# Nanobody substitutions at the surface of a Bacillus cereus group minor capsid protein

The nanobody covers a patch of β-strands and adjoining loops on a minor capsid protein from the Bacillus cereus group. This surface combines nonpolar side chains with charged groups and an accessible stretch of backbone.

The target sequence, which may be one domain of the protein: MIEVIDYLMNHIKTKLSSTIVYAPIKVDTLEIGTVSSPKKSIALRLIPSPSGAQYLEGELINRSFQLLTKSPNQKEALASCEAITKELRKLTKGQQPQINNELKITIFEVYVEPAFVEITEAKEYIYTAMFRAEILEN

The starting nanobody (VHH): QVQLVESGGGLVQPGGSLRLSCVASGFNLRFFDMNWFRQAPGKEREFVAGVDWFGGPTYYADSVKGRFTVSRDDAKNTVYLQMNSLKPEDTGVYYCKRDKQPGIDELWGQGTQVTVSS

The predicted pose of the binder on its target:
């Protein structure tokens, strides 16, 4: 499913300004900061899906994703999480994205709205949102 | 400023009950798997019970299964351990642990003492 993650990261970067997407979007992990060197970081990771290995005619695949935004500036982390969530909420409202010859995103919905996670020892604020996707594989 | 604070330990007779609480501050508990560990003097910390995030399953060490119940109240940012039918072998310091996530470190509480003796 790396192709789906790459598509989502590219879509976010293309649709949103560098003020909102204030750091490279990493796969799976946030960059670790220290008290003397706090970090700005954005990550998108695959998380467990409720349906597991659901088998449907047409090879429909269920996947869930977590967005994490981290910044020493609380408003920056929250605004990024909210704006990315708002953009991704629209992903399948019009045309369903065709990722490649084999993969299409048929449903993409917000599962957990932007919410606070923690303040690190480096005084970095972490927010998260979570998404549920249905993907048609041909 | 992230921390876990355990409470509810004490001295209890065999067959008694205790309820431990673990209050989280500085972070949102709902996004983490949470565990209880215990340590008797001169022994390594051992797993006791755990509860996964988002209504996930609970897990128990064989030695406590059927006697202990782990639960969480994410609205109160708190994890509980209900300990029934306590035995002298349950004596030790009980620790609450937040499991790590990629880019977010694990966290341990300071512990609360449980002593089961007549």
């Amino acid at each position: 499913m790396i192709e789906v993650i790459d598509y989502l990261m590219n879509h976010i970067k293309t649709k949103l300004s560098s003020t909102i997407v204030y750091a490279p979007i990493k796969v799976d992990t946030l960059e670790i900061g220290t008290v003397s060197s706090p970090k700005k970081s954005i990550a998108l990771r695959l998380i467990p899906s409720p349906s597991g290995a659901q088998y449907l005619e047409g090879e429909l695949i269920n996947r869930s994703f977590q967005l994490l935004t981290k910044s020493p500036n609380q408003k920056e982390a929250l605004a990024s999480c909210e704006a990315i969530t708002k953009e991704l909420r629209k992903l399948t409202k019009g045309q369903q994205p065709q990722i490649n010859n084999e993969l299409k995103i048929t449903i993409f919905e917000v599962y957990v709205e932007p919410a606070f996670v923690e303040i690190t020892e480096a005084k970095e604020y972490i927010y998260t949102a979570m998404f549920r996707a249905e993907i048609l594989e041909n | 400023q992230v921390q876990l604070v355990e409470s509810g330990g004490g001295l209890v007779q065999p067959g008694g009950s205790l309820r431990l609480s673990c209050v989280a501050s500085g972070f949102n508990l709902r996004f983490f798997d949470m565990n209880w560990f215990r340590q008797a003097p001169g022994k390594e910390r051992e797993f006791v019970a755990g509860v996964d995030w988002f209504g996930g399953p609970t897990y128990y060490a064989d030695s406590v299964k059927g006697r202990f119940t782990v639960s969480r109240d994410d609205a109160k940012n708190t994890v509980y351990l209900q300990m029934n039918s306590l035995k002298p072998e349950d004596t030790g310091v009980y620790y609450c642990k937040r499991d790590k996530q990629p880019g977010i470190d694990e966290l341990w509480g300071q512990g609360t003492q449980v002593t089961v003796s007549s």

Numbering is sequential along each chain and follows no antibody scheme. All three binding loops of the starting design reach the target. In CDR1, Asn28 hydrogen-bonds to the backbone of target Phe116 and Val117, while Phe31 lies against target Ala115, Val117, Thr128 and Met130. In CDR2, Trp53 and Phe54 also meet target Met130, and in CDR3, Arg98 forms a salt bridge with target Glu118. All structures and effects on binding are computed, and none has been tested experimentally.

Variant 1. In the model's estimate, Phe32 to Trp together with Phe54 to Pro is a large loss for binding. Originally, Phe32 in CDR1 rests on target Val117, and Phe54 in CDR2 on target Val112 and Met130. The variant cannot be placed reliably on the target. The larger indole may crowd its site, or proline may distort CDR2, but the effects cannot be separated. The starting design is retained.

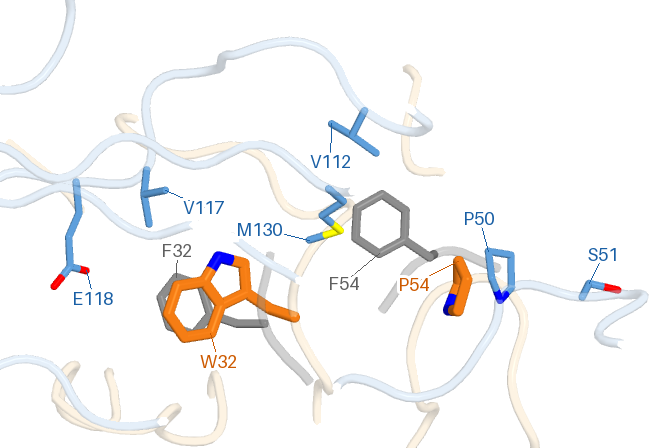
Phe32 to Trp and Phe54 to Pro, with old side chains in gray, new ones in orange, and target residues including Val112, Val117 and Met130 in blue. In every panel, a dashed line is a polar contact in that particular model; the text follows the consensus of the predictions, so the two can differ.

Variant 2. Pro102 to Trp and Gly103 to Ile, when placed in CDR3, leave predicted binding about where it was. Position 102 trades target Thr29 and Arg45 for Leu30, Leu68 and Val117, and position 103 trades a backbone hydrogen bond to target Thr29 for contact with Ile32. Binder Lys100 gains a salt bridge with target Glu118, while binder Ile104 leaves target Ile126. The gains and losses may cancel, and neither substitution is kept.

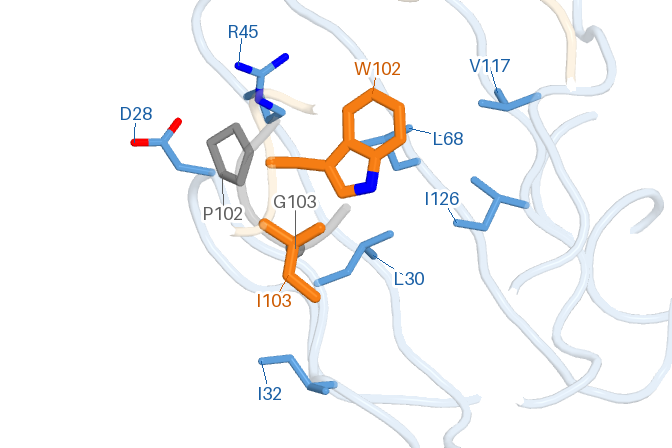
Pro102 to Trp and Gly103 to Ile, with target Leu30, Ile32, Arg45, Leu68 and Val117.

Variant 3. Where Gln101 to Thr and Asp105 to Pro are made in CDR3, predicted affinity climbs. Gln101 hydrogen-bonds to target Arg45, which the shorter threonine only grazes, and neither residue at 105 holds a steady target contact. The contacts therefore do not explain the gain, although proline might stiffen the loop. Both substitutions are carried forward, and neither can be credited alone.

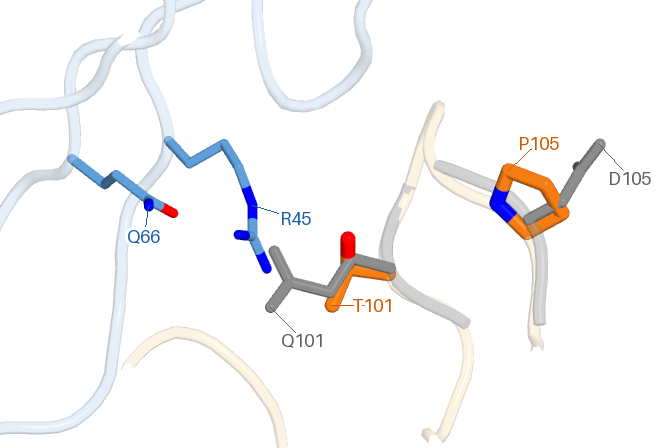
Gln101 to Thr and Asp105 to Pro, with target Arg45 and Gln66.

Variant 4. With Phe27 to Gly included, the nanobody is expected to outbind the best design so far. The CDR1 ring lies against target Glu118, whereas glycine only brushes target residues 116 to 118. Elsewhere, binder Gln1, Thr101 and Ile104 gain packing against target Glu121, Arg45 and Leu30, respectively, and binder Phe31 loses target Val112. Removing a bulky ring beside a carboxylate may let the nanobody settle more favorably. Gly27 is kept.

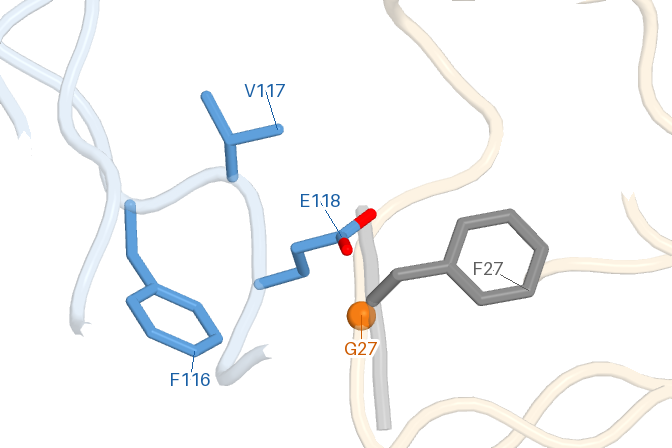
Phe27 to Gly, with target Phe116, Val117 and Glu118.

Variant 5. By the computed estimate, Pro102 to Ala is a gain for binding. Proline rests on target Thr29, while alanine meets target Arg45 and forms a backbone-to-backbone hydrogen bond with target Leu30. Unlike proline, alanine has an amide hydrogen to donate, which plausibly permits this pairing. Binder Thr101 also switches from packing to hydrogen bonding with target Arg45, and binder Ile104 leaves target Leu30. Ala102 is carried forward.

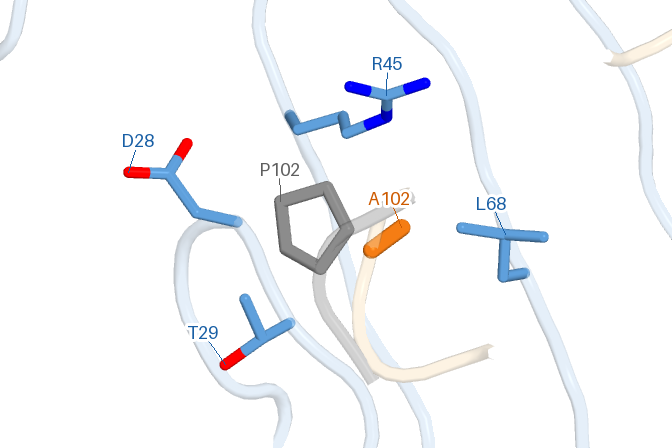
Pro102 to Ala, with target Asp28, Thr29, Arg45 and Leu68.

Variant 6. Phe54 to Leu, when placed in the best design so far, leaves modelled binding essentially unchanged. Phenylalanine spans target Tyr111, Val112 and Met130, while leucine reaches only Met130. A smaller nonpolar side chain appears sufficient at this CDR2 position, but Phe54 stays.

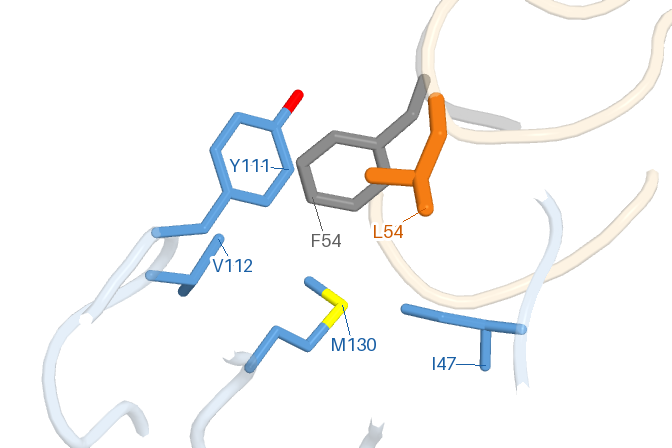
Phe54 to Leu, with target Ile47, Tyr111, Val112 and Met130.

Variant 7. Where Phe54 to Ser and Gly103 to Leu are made, predicted affinity falls sharply. Serine gives up the nonpolar contacts of Phe54. In CDR3, leucine replaces a lightly touching glycine and presses against target Asp28, Thr29, Arg45 and Leu68. Binder Val2 and Gly26 gain backbone hydrogen bonds with target Ile119, but binder Trp53 loses target Ile47 and Gln66, and binder Thr101 loses its bond to target Arg45. This suggests a shift of the whole interface, which either substitution could cause. Both are discarded.

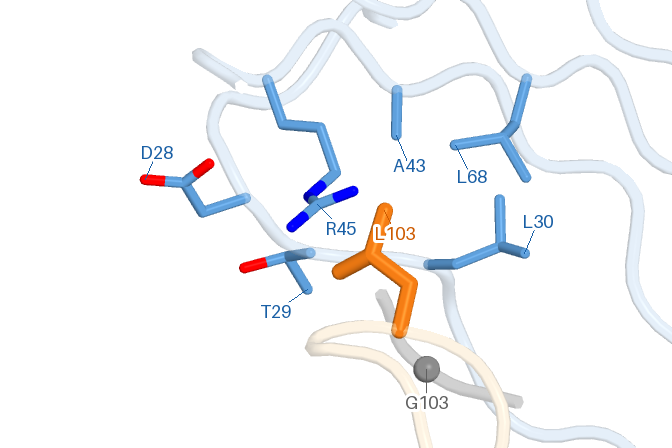
Gly103 to Leu, with target Asp28, Thr29, Arg45 and Leu68.

Variant 8. With Phe54 to Ile included, the nanobody is predicted to track the best design so far closely. Isoleucine contacts target Ile47 and Pro48 in place of Tyr111, Val112 and Met130. Binder Arg30 picks up target Val112, while binder Phe31 and Trp53 lose target Met130 and Gln66, respectively. The new nonpolar contacts may compensate for the old. The substitution is not adopted.

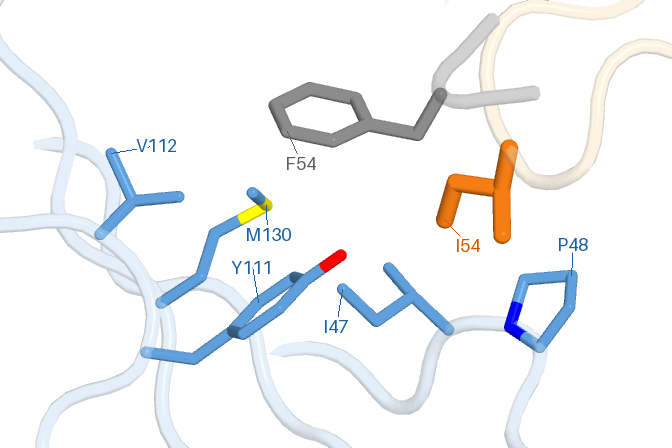
Phe54 to Ile, with target Ile47, Pro48, Tyr111, Val112 and Met130.

Variant 9. As modelled, Ile104 to Arg is a loss for binding. This CDR3 residue keeps its contact with target Ile126, adds target Thr120 and forms a salt bridge with target Glu118, so the contacts alone do not explain the result. Binder Arg98 already pairs with that glutamate, and another charge may not repay the cost of shedding water. Ile104 is retained.

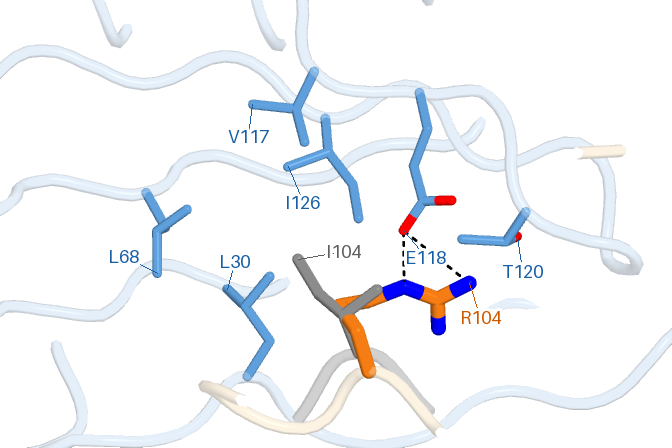
Ile104 to Arg, with target Glu118, Thr120 and Ile126.

Variant 10. Phe54 to Met, when introduced into the best design so far, leaves predicted binding about level. Methionine keeps target Tyr111 but gives up Val112 and Met130. As with leucine and isoleucine, nonpolar character seems to matter more than the exact partners. Phe54 remains.

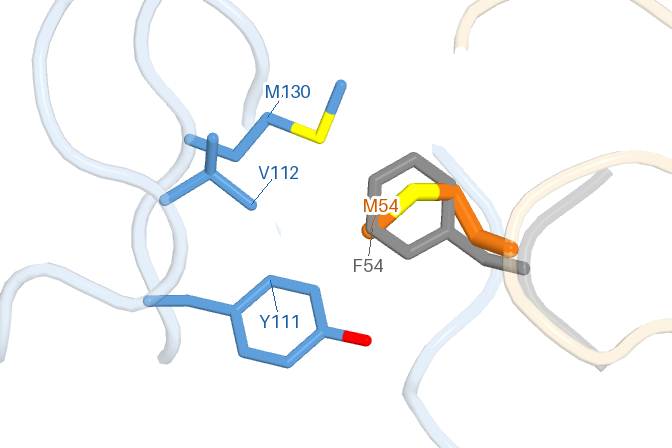
Phe54 to Met, with target Tyr111, Val112 and Met130.

Variant 11. Where Asn28 to His and Arg98 to Tyr are made, computed affinity drops steeply. The pair replaces both the CDR1 residue bonded to the backbone of target Phe116 and Val117 and the CDR3 charge paired with target Glu118. No dependable bound arrangement emerges. Either polar anchor may be important, and both original residues are kept.

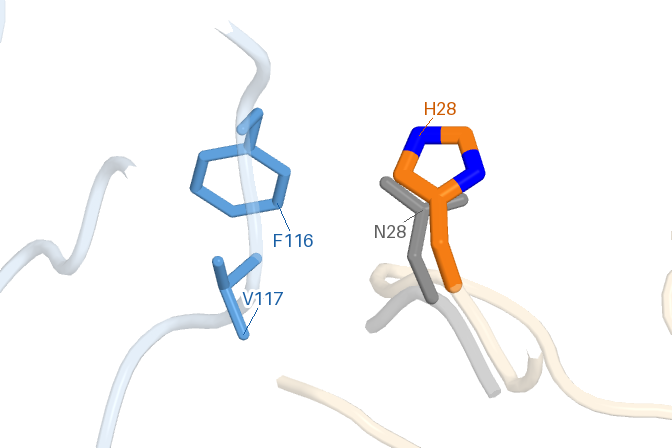
Asn28 to His, with target Phe116 and Val117.

Variant 12. With Gly26 to Tyr and Asn28 to Ile included in CDR1, the nanobody is expected to fall far short of the best design so far. Tyrosine lies against target Phe116 and Ile119, which glycine only skims. Ile28 preserves the backbone pairing with target Val117, but its side chain cannot hydrogen-bond to the backbone of target Phe116. Binder Phe31 and Trp53 also lose target Ala115 and Gln66, respectively. The added packing apparently fails to offset these losses, and the pair is dropped.

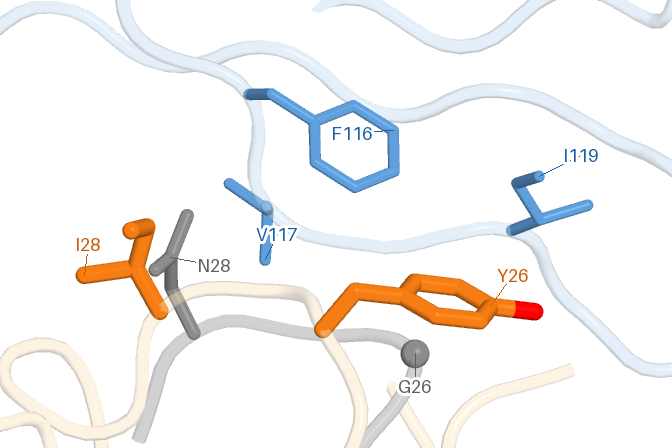
Gly26 to Tyr and Asn28 to Ile, with target Phe116, Val117 and Ile119.

Variant 13. In the model's estimate, Phe54 to Tyr is a loss for binding. The ring still covers target Val112 and Met130 but loses Tyr111, and binder Trp53 loses target Gln66. The added hydroxyl may be poorly accommodated on this largely nonpolar patch. Phe54 stays.

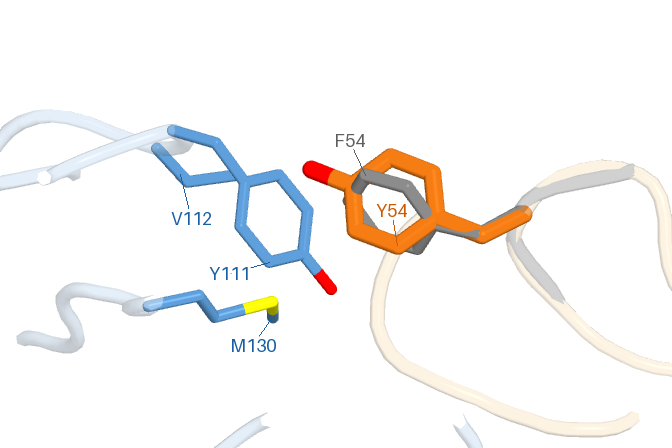
Phe54 to Tyr, with target Tyr111, Val112 and Met130.

Variant 14. Gly27 to Phe, when placed in the best design so far, shifts predicted binding unfavorably. The restored ring again meets target Glu118, binder Phe31 regains target Val112, and binder Gln1 leaves target Glu121. This reversal agrees with variant 4 and indicates that glycine remains preferable with Ala102 present. Gly27 is retained.

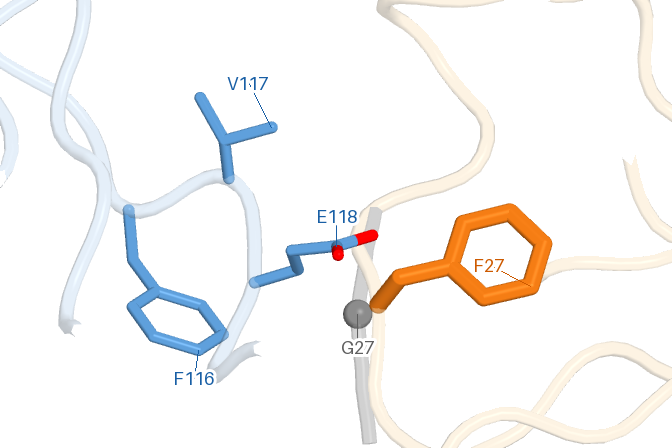
Gly27 to Phe, with target Phe116, Val117 and Glu118.

Variant 15. Where Phe54 to Asn is made, modelled affinity declines. Asparagine hydrogen-bonds to target Tyr111 but gives up the ring's packing, probably a poor exchange on a nonpolar surface. Binder Trp53 also loses target Gln66, although the same loss is tolerated in variant 8. The substitution is not kept.

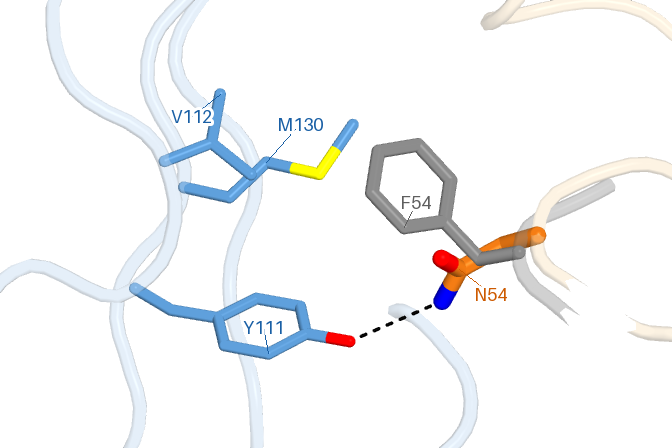
Phe54 to Asn, with target Tyr111, Val112 and Met130.

Variant 16. With Gly26 to Tyr included alone, the nanobody is predicted to underperform the best design so far. Glycine lightly touches target Phe116, Glu118 and Ile119, and tyrosine here finds no lasting partner. The loop may depend on the backbone freedom of glycine. The loss is smaller than in variant 12, suggesting that Asn28 to Ile adds a cost there. Gly26 remains.

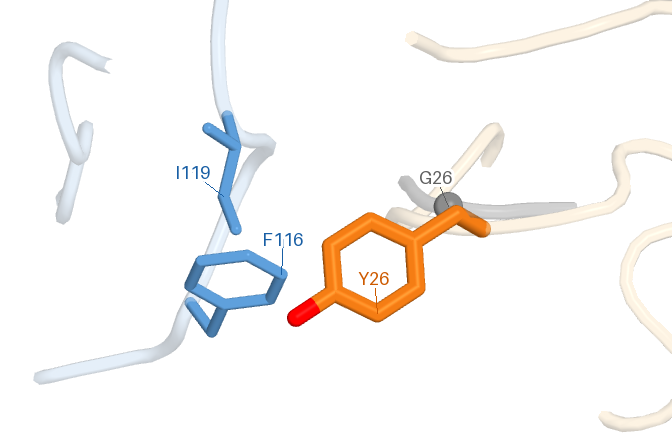
Gly26 to Tyr, with target Phe116 and Ile119.

Variant 17. By the computed estimate, Phe32 to Ile is a large loss for binding. Phenylalanine sits on target Val117, whereas isoleucine only grazes target Glu118. Binder Asn28 gains packing against target Val117, and binder Trp53 loses target Gln66. Since both residues are nonpolar, the shape and reach of the ring probably matter. Phe32 is retained.

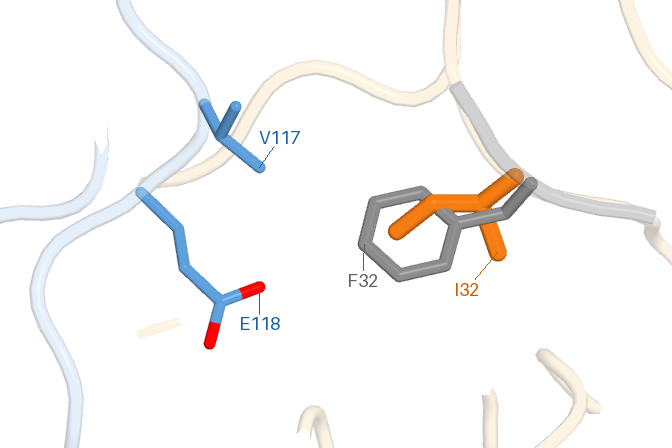
Phe32 to Ile, with target Val117 and Glu118.

The best design overall is variant 5, which carries Phe27 to Gly, Gln101 to Thr, Pro102 to Ala and Asp105 to Pro. It is predicted to bind far better than the starting nanobody, and its interface is modelled with confidence.

The final sequence: QVQLVESGGGLVQPGGSLRLSCVASGGNLRFFDMNWFRQAPGKEREFVAGVDWFGGPTYYADSVKGRFTVSRDDAKNTVYLQMNSLKPEDTGVYYCKRDKTAGIPELWGQGTQVTVSS

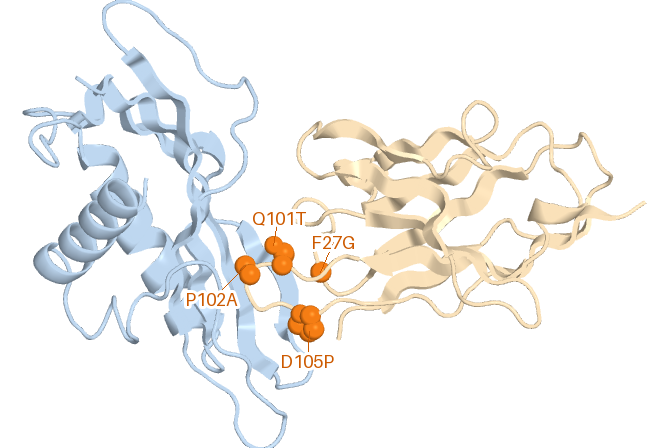
The final complex, with the target in pale blue, the nanobody in pale orange and side chains that differ from the start as orange spheres.

The predictions favor a binder that pairs with this target's backbone and covers its nonpolar strand surface. In CDR1, that means Asn28 bonded to target Phe116 and Val117, Phe31 over target Val117 and Met130, and Phe32 on target Val117, with glycine preferred to the aromatic residues tried at 26 and 27. In CDR2, Trp53 covers target Ile47, Gln66 and Met130, and position 54 favors a nonpolar side chain: Phe, Leu, Ile and Met perform similarly, while Tyr and Asn do worse.

In CDR3, the favored design pairs Arg98 with target Glu118, Thr101 with target Arg45, the backbone of Ala102 with target Leu30, and Ile104 with target Ile126. Thr101 and Pro105 are supported only as a pair, and the roles of Phe31 and Trp53 rest on contacts alone. The predictions argue against isoleucine at binder position 32, proline at 102 and arginine at 104, and, less directly, against disturbing Asn28 or Arg98.